The target was a HEAT repeat domain-containing protein from Providencia, and the sequence used may be just one domain of it.

Target sequence: MDKVIVGMLTKLTFRVNDEIKIAAISALGDFKATIEYNDAIIRIIDLCQDPNKEVAVSAINTLSKLSIYFLHSSLPKH

The binder was a 74-residue minibinder that met the target with two helices.

Starting design: NELEKIVEEKVDKFEKMLDKKVSKAEDAVVELVTEEGGSKEEIEEKIRRMRRFKEFLIAMYRSRLEEKLEELLQ

The predicted pose of the binder on its target:
């Protein structure tokens, strides 16, 4: 279920309509499972450079929100 | 061993790709947060979180790659 939801939202970020992009970006940011899907995160990172500044700001804010979800993670090793 | 070498090569390529994308995103943070009247402290915090996010993504990629390879060896 989570994979289908995140996948659909990620696909919506490729639409030409910037309002749809922003809505999809925001929804990805509200969905904790998003952090488990590298392609979704990489897409949001790419959207930080969107020519539409409203899309770019939305992407930046969404990355900041998502970063909170893994601040308690001990997954990285070194 | 050969599996560790394969993992390191793939992770290195992933990291290099991600470094380029994150660097461009950091530039966007500086520009766009400044335009909205954001403080230097806000910019630095967002960049710090992006860098931690990068490290998390690299660790997750490695973990999933290692898991996939272990499944192939069963």
């Amino acid at each position: 279920m989570d994979k289908v939801i995140v996948g659909m939202l990620t696909k919506l970020t490729f639409r030409v309509n910037d309002e749809i992009k922003i809505a999809a970006i925001s929804a990805l940011g509200d969905f904790k499972a998003t952090i488990e899907y590298n392609d979704a995160i990489i897409r949001i990172i790419d959207l930080c450079q969107d020519p539409n500044k409203e899309v770019a700001v939305s992407a930046i804010n969404t990355l900041s929100k998502l970063s909170i979800y893994f601040l308690h993670s001990s997954l990285p090793k070194h | 061993n050969e599996l560790e070498k394969i993992v390191e090569e793939k992770v290195d390529k992933f990291e290099k790709m991600l470094d380029k994308k994150v660097s461009k995103a950091e530039d966007a943070v500086v520009e766009l947060v400044t335009e909205e009247g954001g403080s230097k402290e806000e910019i630095e915090e967002k960049i710090r979180r992006m860098r931690r996010f990068k490290e998390f993504l690299i660790a997750m990629y490695r973990s999933r790659l290692e898991e996939k390879l272990e499944e192939l060896l069963q």

The site was mostly helical. It offered the hydrophobic side chains of Ile41, Ile42, Ile45, Val57, Ile60, Leu63 and Phe70, along with acidic Glu36 and Asp46, basic Lys53, and polar residues such as Asn38, Ser64 and Ser67. All structures here were models, and every verdict on binding came from calculation, not experiment. Each mutant carried one or more replacements in the binder and was compared with the incumbent, the best design up to that point.

Ala25→Val/Glu35→Leu/Ala59→Phe gave a predicted loss against the starting design. The two alanines had rested on the target's Cys48 and Pro76, and Glu35 had formed a salt bridge with its Lys53. The mutant could not be placed reliably on the target. Larger side chains may have crowded the alanine sites, but the three effects could not be separated.

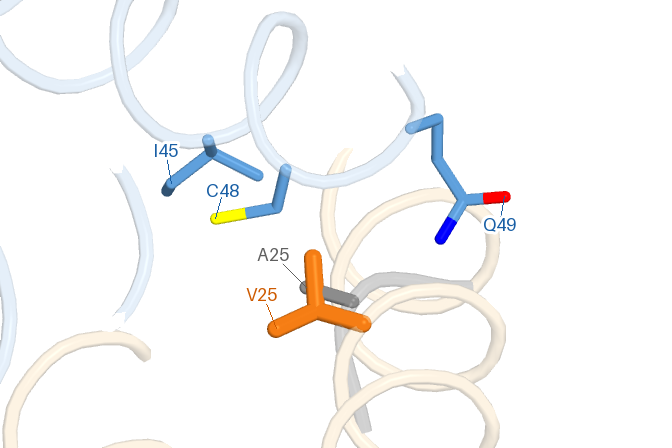
Ala25→Val near the target's Ile45, Cys48 and Gln49, with the old side chain gray, the new one orange and target residues blue. Throughout, dashed lines are the polar contacts of just the one model drawn; the discussion ignores those that don't recur across predictions.

Glu35→Ala left predicted binding essentially unchanged. The salt bridge to the target's Lys53 disappeared, and alanine made no lasting contact in its place. That ion pair appeared dispensable, perhaps because water competes well for exposed charges.

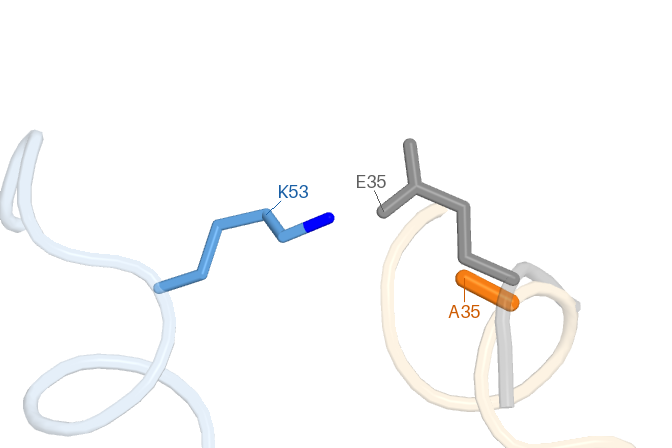
Glu35→Ala beside the target's Lys53.

Lys21→Asp caused a large predicted loss. Lysine had lain against the target's Ile42 and formed a salt bridge with its Asp46, whereas the mutant had no dependable bound arrangement. Aspartate probably failed on two counts, being too short to cover the isoleucine and bringing negative charge toward another acid.

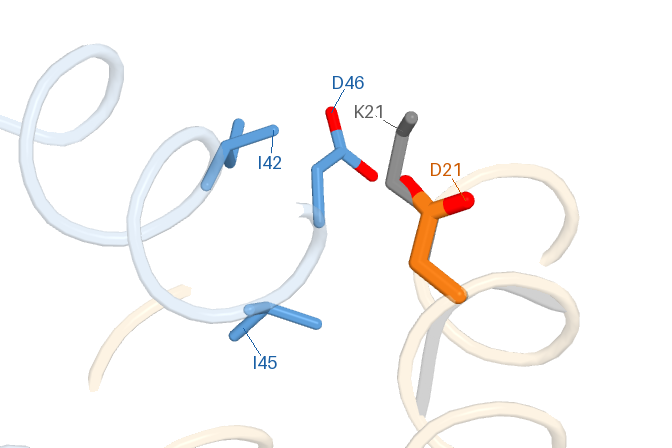
Lys21→Asp laid onto the earlier design's pose, with the target's Ile42, Ile45 and Asp46.

Val22→Met made no appreciable difference to predicted binding. Valine had only grazed the target's Ile45, and the longer methionine settled against it. A few contacts formed elsewhere and one was lost, but the fuller packing brought no net advantage.

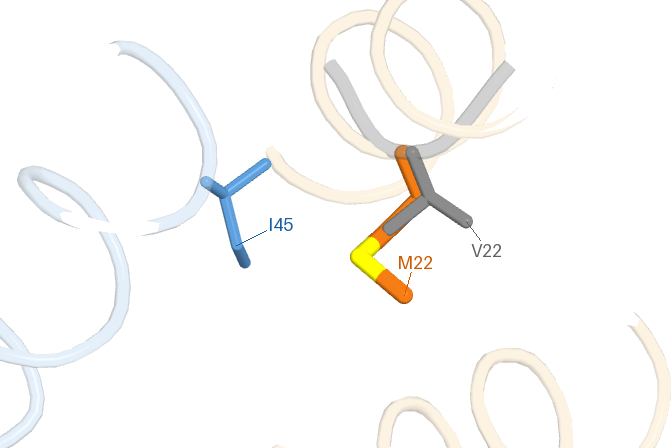
Val22→Met beside the target's Ile45.

Phe56→Met was also neutral in the predictions. The ring had touched the target's Phe70, Leu75 and Pro76, while methionine kept only Phe70. The contacts with the latter two, near the end of the target chain, seemed to contribute little.

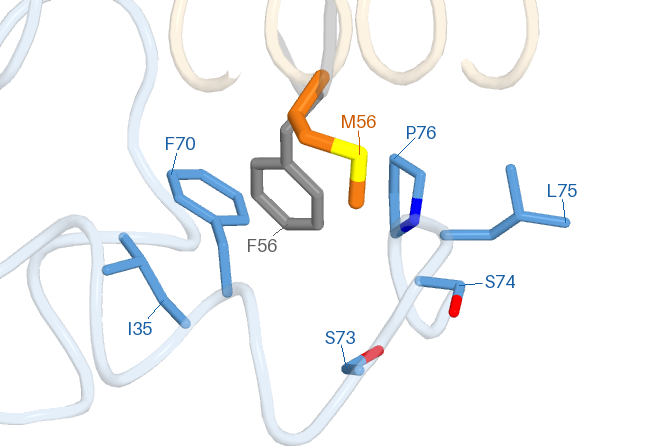
Phe56→Met with target residues including Phe70, Leu75 and Pro76.

With Leu57→Ile, predicted binding held level. Both isomers packed against the target's Ile41, so moving the branch point preserved the local hydrophobic contact. The starting design remained the incumbent.

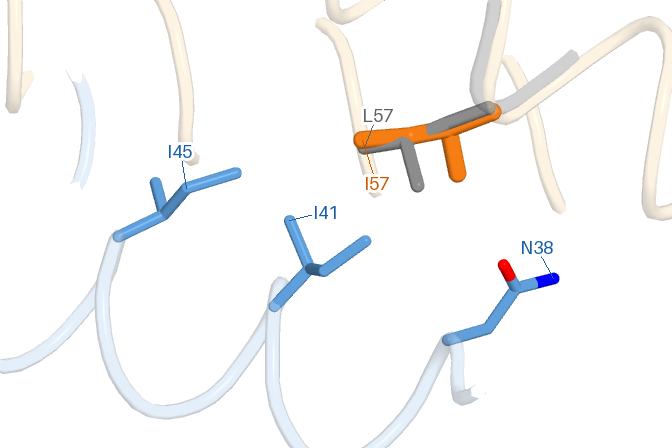
Leu57→Ile near the target's Asn38, Ile41 and Ile45.

Met60→Arg produced a large predicted gain and became the incumbent. Methionine had simply leaned on the target's Glu36. Arginine kept that contact, added a salt bridge to it, and hydrogen-bonded to the target's Asn38 and the backbone of its Ile35. The binder's Arg64 also gained a salt bridge to Glu36. A long side chain ending in a positive group with several hydrogen-bond donors appeared well matched to this cluster of acceptors.

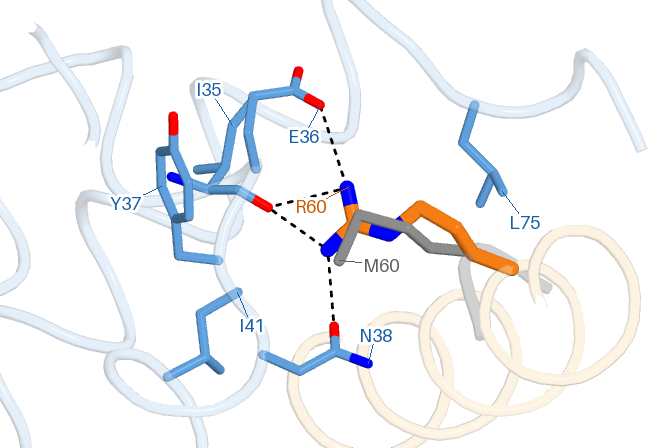
Met60→Arg with target residues including Ile35, Glu36 and Asn38.

Glu67→Asp brought neither a predicted gain nor a loss. Neither acid held a contact with the target. A hydrogen bond appeared between the binder's Arg49 and the target's Ser64, without evident benefit.

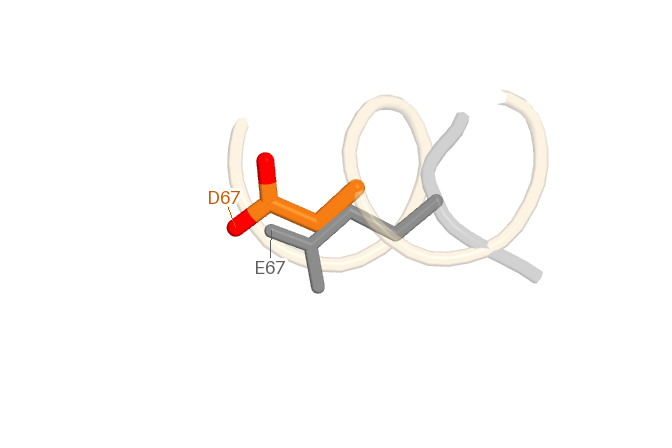
Glu67→Asp, with no target residue near enough to draw.

Arg52→Lys was predicted to bind about as well as the incumbent. Arginine had packed against the target's Leu71, whereas lysine only brushed its Phe70. The charge was conserved, and the Leu71 contact seemed to matter little.

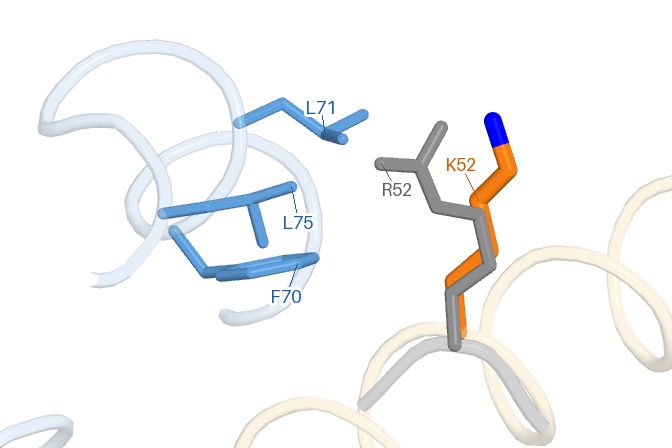
Arg52→Lys near the target's Phe70, Leu71 and Leu75.

A predicted loss followed Lys46→Ala. Lysine had made only glancing contact with the target's Ile60 and Ser64, and alanine made none that persisted. The binder's Met50 also lost its packing on the target's Leu63. The long side chain may have supported neighboring contacts, since its own seemed too light to explain the result.

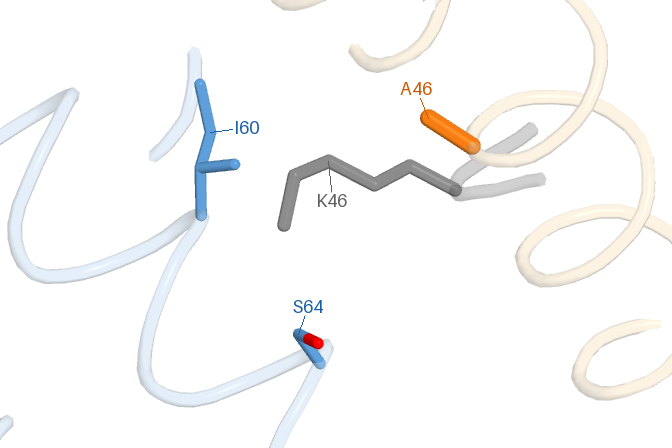
Lys46→Ala beside the target's Ile60 and Ser64.

Leu18→Phe/Phe53→Val/Leu57→Met left the prediction about where it was. Phe18 packed against the target's Ile42 and Ile45, which leucine had barely reached. Val53 kept the target's Ser67 and Phe70 but gave up Ile41, Leu63 and Leu66, while Met57 extended from Ile41 to Asn38 and Phe70. Added and lost packing may have offset each other, and the mutant was not kept.

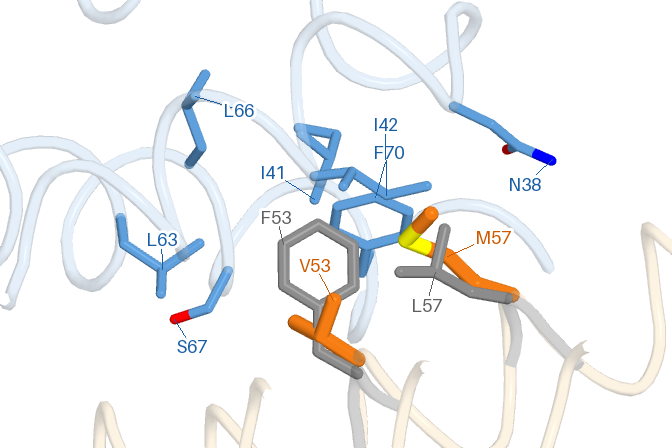
Phe53→Val and Leu57→Met with target residues including Ile41, Leu63, Ser67 and Phe70.

Arg60→Glu led to a large predicted loss. Arginine had engaged the target's Ile35, Glu36 and Asn38, and with glutamate no trustworthy complex emerged. Since uncharged methionine had allowed a bound model, the likely cause went beyond missing hydrogen bonds to repulsion from the target's Glu36.

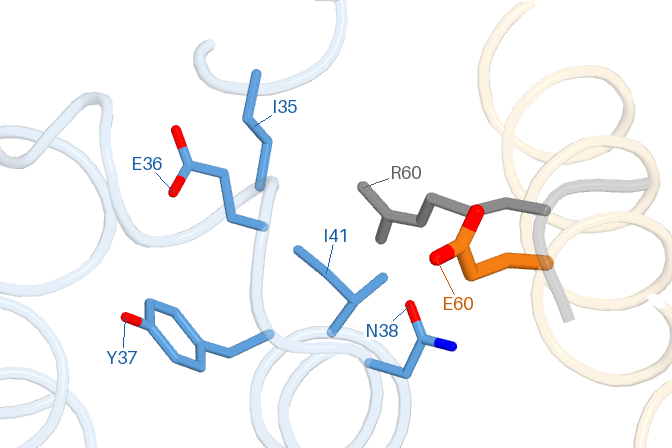
Arg60→Glu with target residues including Ile35, Glu36 and Asn38.

Ala28→Ser/Arg49→Asp/Met50→Ile yielded a predicted gain, and all three replacements were carried forward. Ser28 retained alanine's packing on the target's Cys48 and added a hydrogen bond to its backbone. Arg49 had been lying against the target's Ile68, whereas Asp49 hydrogen-bonded to its Ser67. Ile50 took over methionine's contact with the target's Leu63, and the binder's Lys46 gained a hydrogen bond to Ser64. Short polar side chains plausibly suited these nearby partners, though no one replacement could be credited.

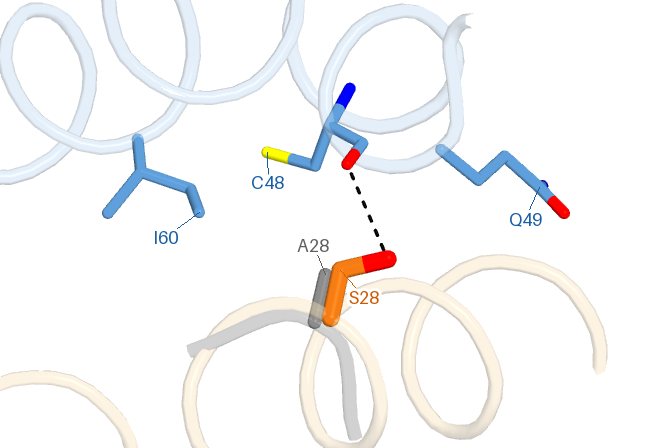
Ala28→Ser near the target's Cys48, Gln49 and Ile60.

Phe53→Ile added a predicted gain and became the new incumbent. Phenylalanine had contacted the target's Ile41, Leu63, Leu66 and Ser67, while isoleucine contacted Leu63, Ser67 and Phe70. The binder's Asp49 gained a hydrogen bond to the target's Ser64, and Lys46 switched from Ser64 to Asn61. A more compact side chain may have let the helix seat better while still reaching Leu63, which valine had missed in the earlier combination.

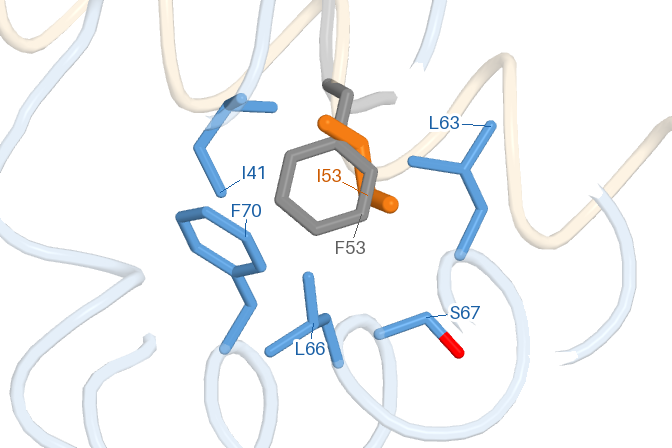
Phe53→Ile among the target's Ile41, Leu63, Leu66, Ser67 and Phe70.

Glu67→Asp, tried on this incumbent, again left predicted binding unchanged. Neither side chain engaged the target, as expected for a position away from the interface.

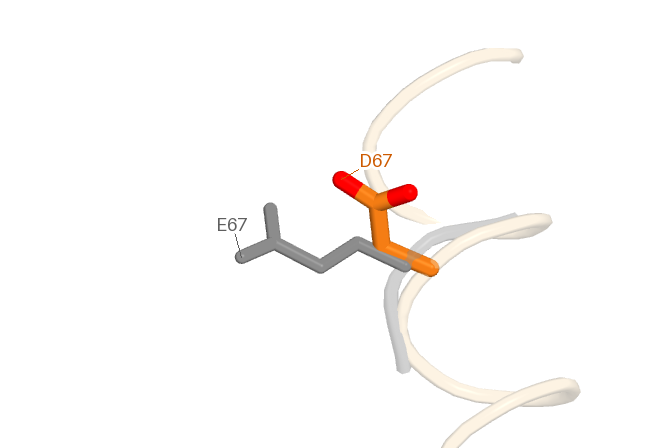
Glu67→Asp, with no target residue in range.

For Leu18→Glu, the outcome was a large predicted loss. Leucine had lightly touched the target's Ile42 and Ile45. Glutamate packed on Ile42, and the binder's Arg64 lost its salt bridge to the target's Glu36. Pressing a charge against a hydrophobic patch probably carried a desolvation cost, and it may also have weakened packing between the binder's own helices.

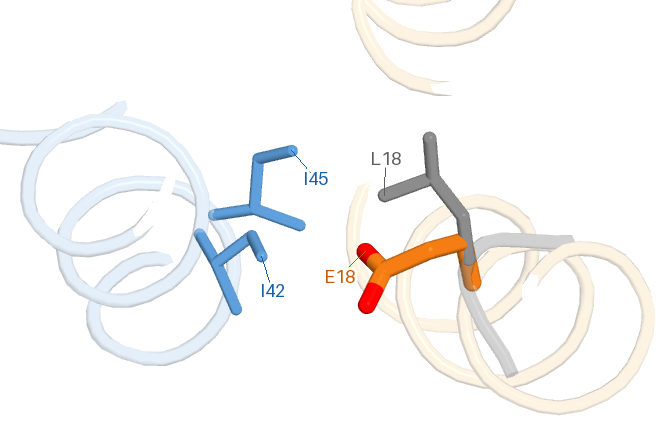
Leu18→Glu beside the target's Ile42 and Ile45.

Glu70→Asp had no clear predicted effect. This binder position made no stable target contact before or after, and the replacement conserved its charge.

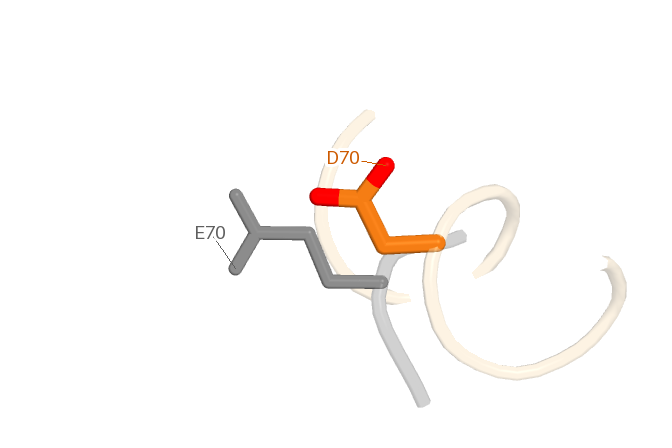
Glu70→Asp, with no target residue close enough to show.

Met17→Leu/Val22→Glu/Leu32→Phe registered a predicted loss. Position 17 gave up a faint contact with the target's Ile42, and Glu22 skimmed its Ile45 as valine had. Phe32 touched the same target residues as leucine: Lys53, Ala56, Val57 and Ile60. These small changes in contact did not explain the loss. A charge beside Ile45 or crowding by the ring were both possible causes.

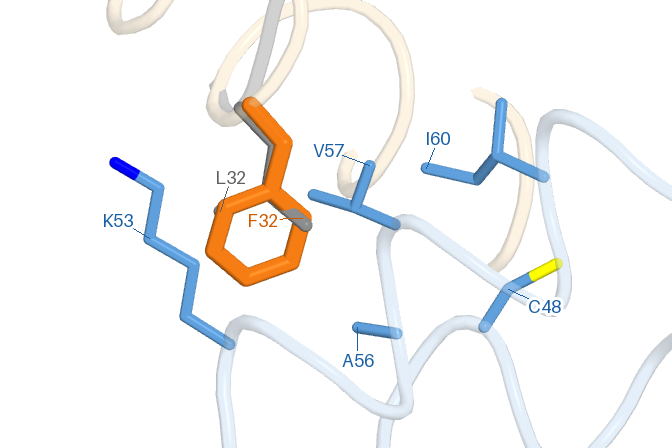
Leu32→Phe with the target's Cys48, Lys53, Ala56, Val57 and Ile60.

Leu18→Asn/Ala25→Ser/Leu57→Ile suffered a large predicted loss. Asn18 kept only a light touch on the target's Ile42 and no longer reached Ile45. Ser25 stayed on the target's Cys48 and added a hydrogen bond to the Ile45 backbone, and Ile57 spread from Ile41 to Asn38 and Ile42. Meanwhile the binder's Arg60 lost its salt bridge to the target's Glu36, and Asp49 lost its contact with Ser64. Asn18 was a plausible culprit, given the glutamate result there and the earlier neutrality of Ile57, but Ser25 could not be excluded.

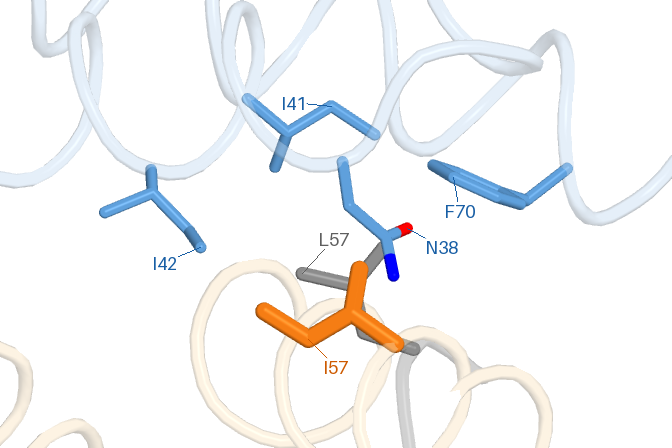
Leu57→Ile near the target's Asn38, Ile41, Ile42 and Phe70.

The best design overall was therefore Ala28→Ser/Arg49→Asp/Met50→Ile/Phe53→Ile/Met60→Arg. It showed a large predicted gain over the start, and its interface was modelled with confidence.

Final design: NELEKIVEEKVDKFEKMLDKKVSKAEDSVVELVTEEGGSKEEIEEKIRDIRRIKEFLIARYRSRLEEKLEELLQ

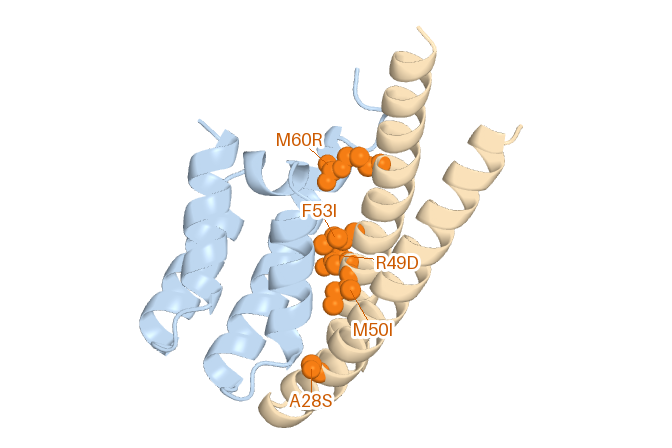
The final complex, with the target pale blue, the binder pale orange and side chains that differ from the start as orange spheres.

Taken together, the predictions favored a hydrophobic interface with well-placed positive charges. The clearest preferences were for arginine at binder position 60, serving the target's Ile35, Glu36 and Asn38, and for keeping Lys21 against the target's Ile42 and Asp46. They also favored isoleucine over phenylalanine at position 53, facing the target's Leu63 and Phe70, a hydrophobic residue at 18, and lysine over alanine at 46. Ser28, Asp49 and Ile50 were favored as a group, supplying hydrogen bonds to the target's Cys48, Gln49, Ser64 and Ser67 and packing on its Leu63. In the final model, binder residues Phe14, Val29, Leu32 and Leu57 provided further hydrophobic cover, and Arg64 shared the target's Glu36 with Arg60, although both arginines lay near its like-charged Lys77.

The predictions most strongly disfavored acids at binder positions 18, 21 and 60. Mutants that replaced Ala25 or enlarged Leu32 also showed predicted losses, but only in combination with other replacements. Conservative changes at binder positions 52, 56, 57, 67 and 70, and removal of the Glu35 salt bridge, made little predicted difference.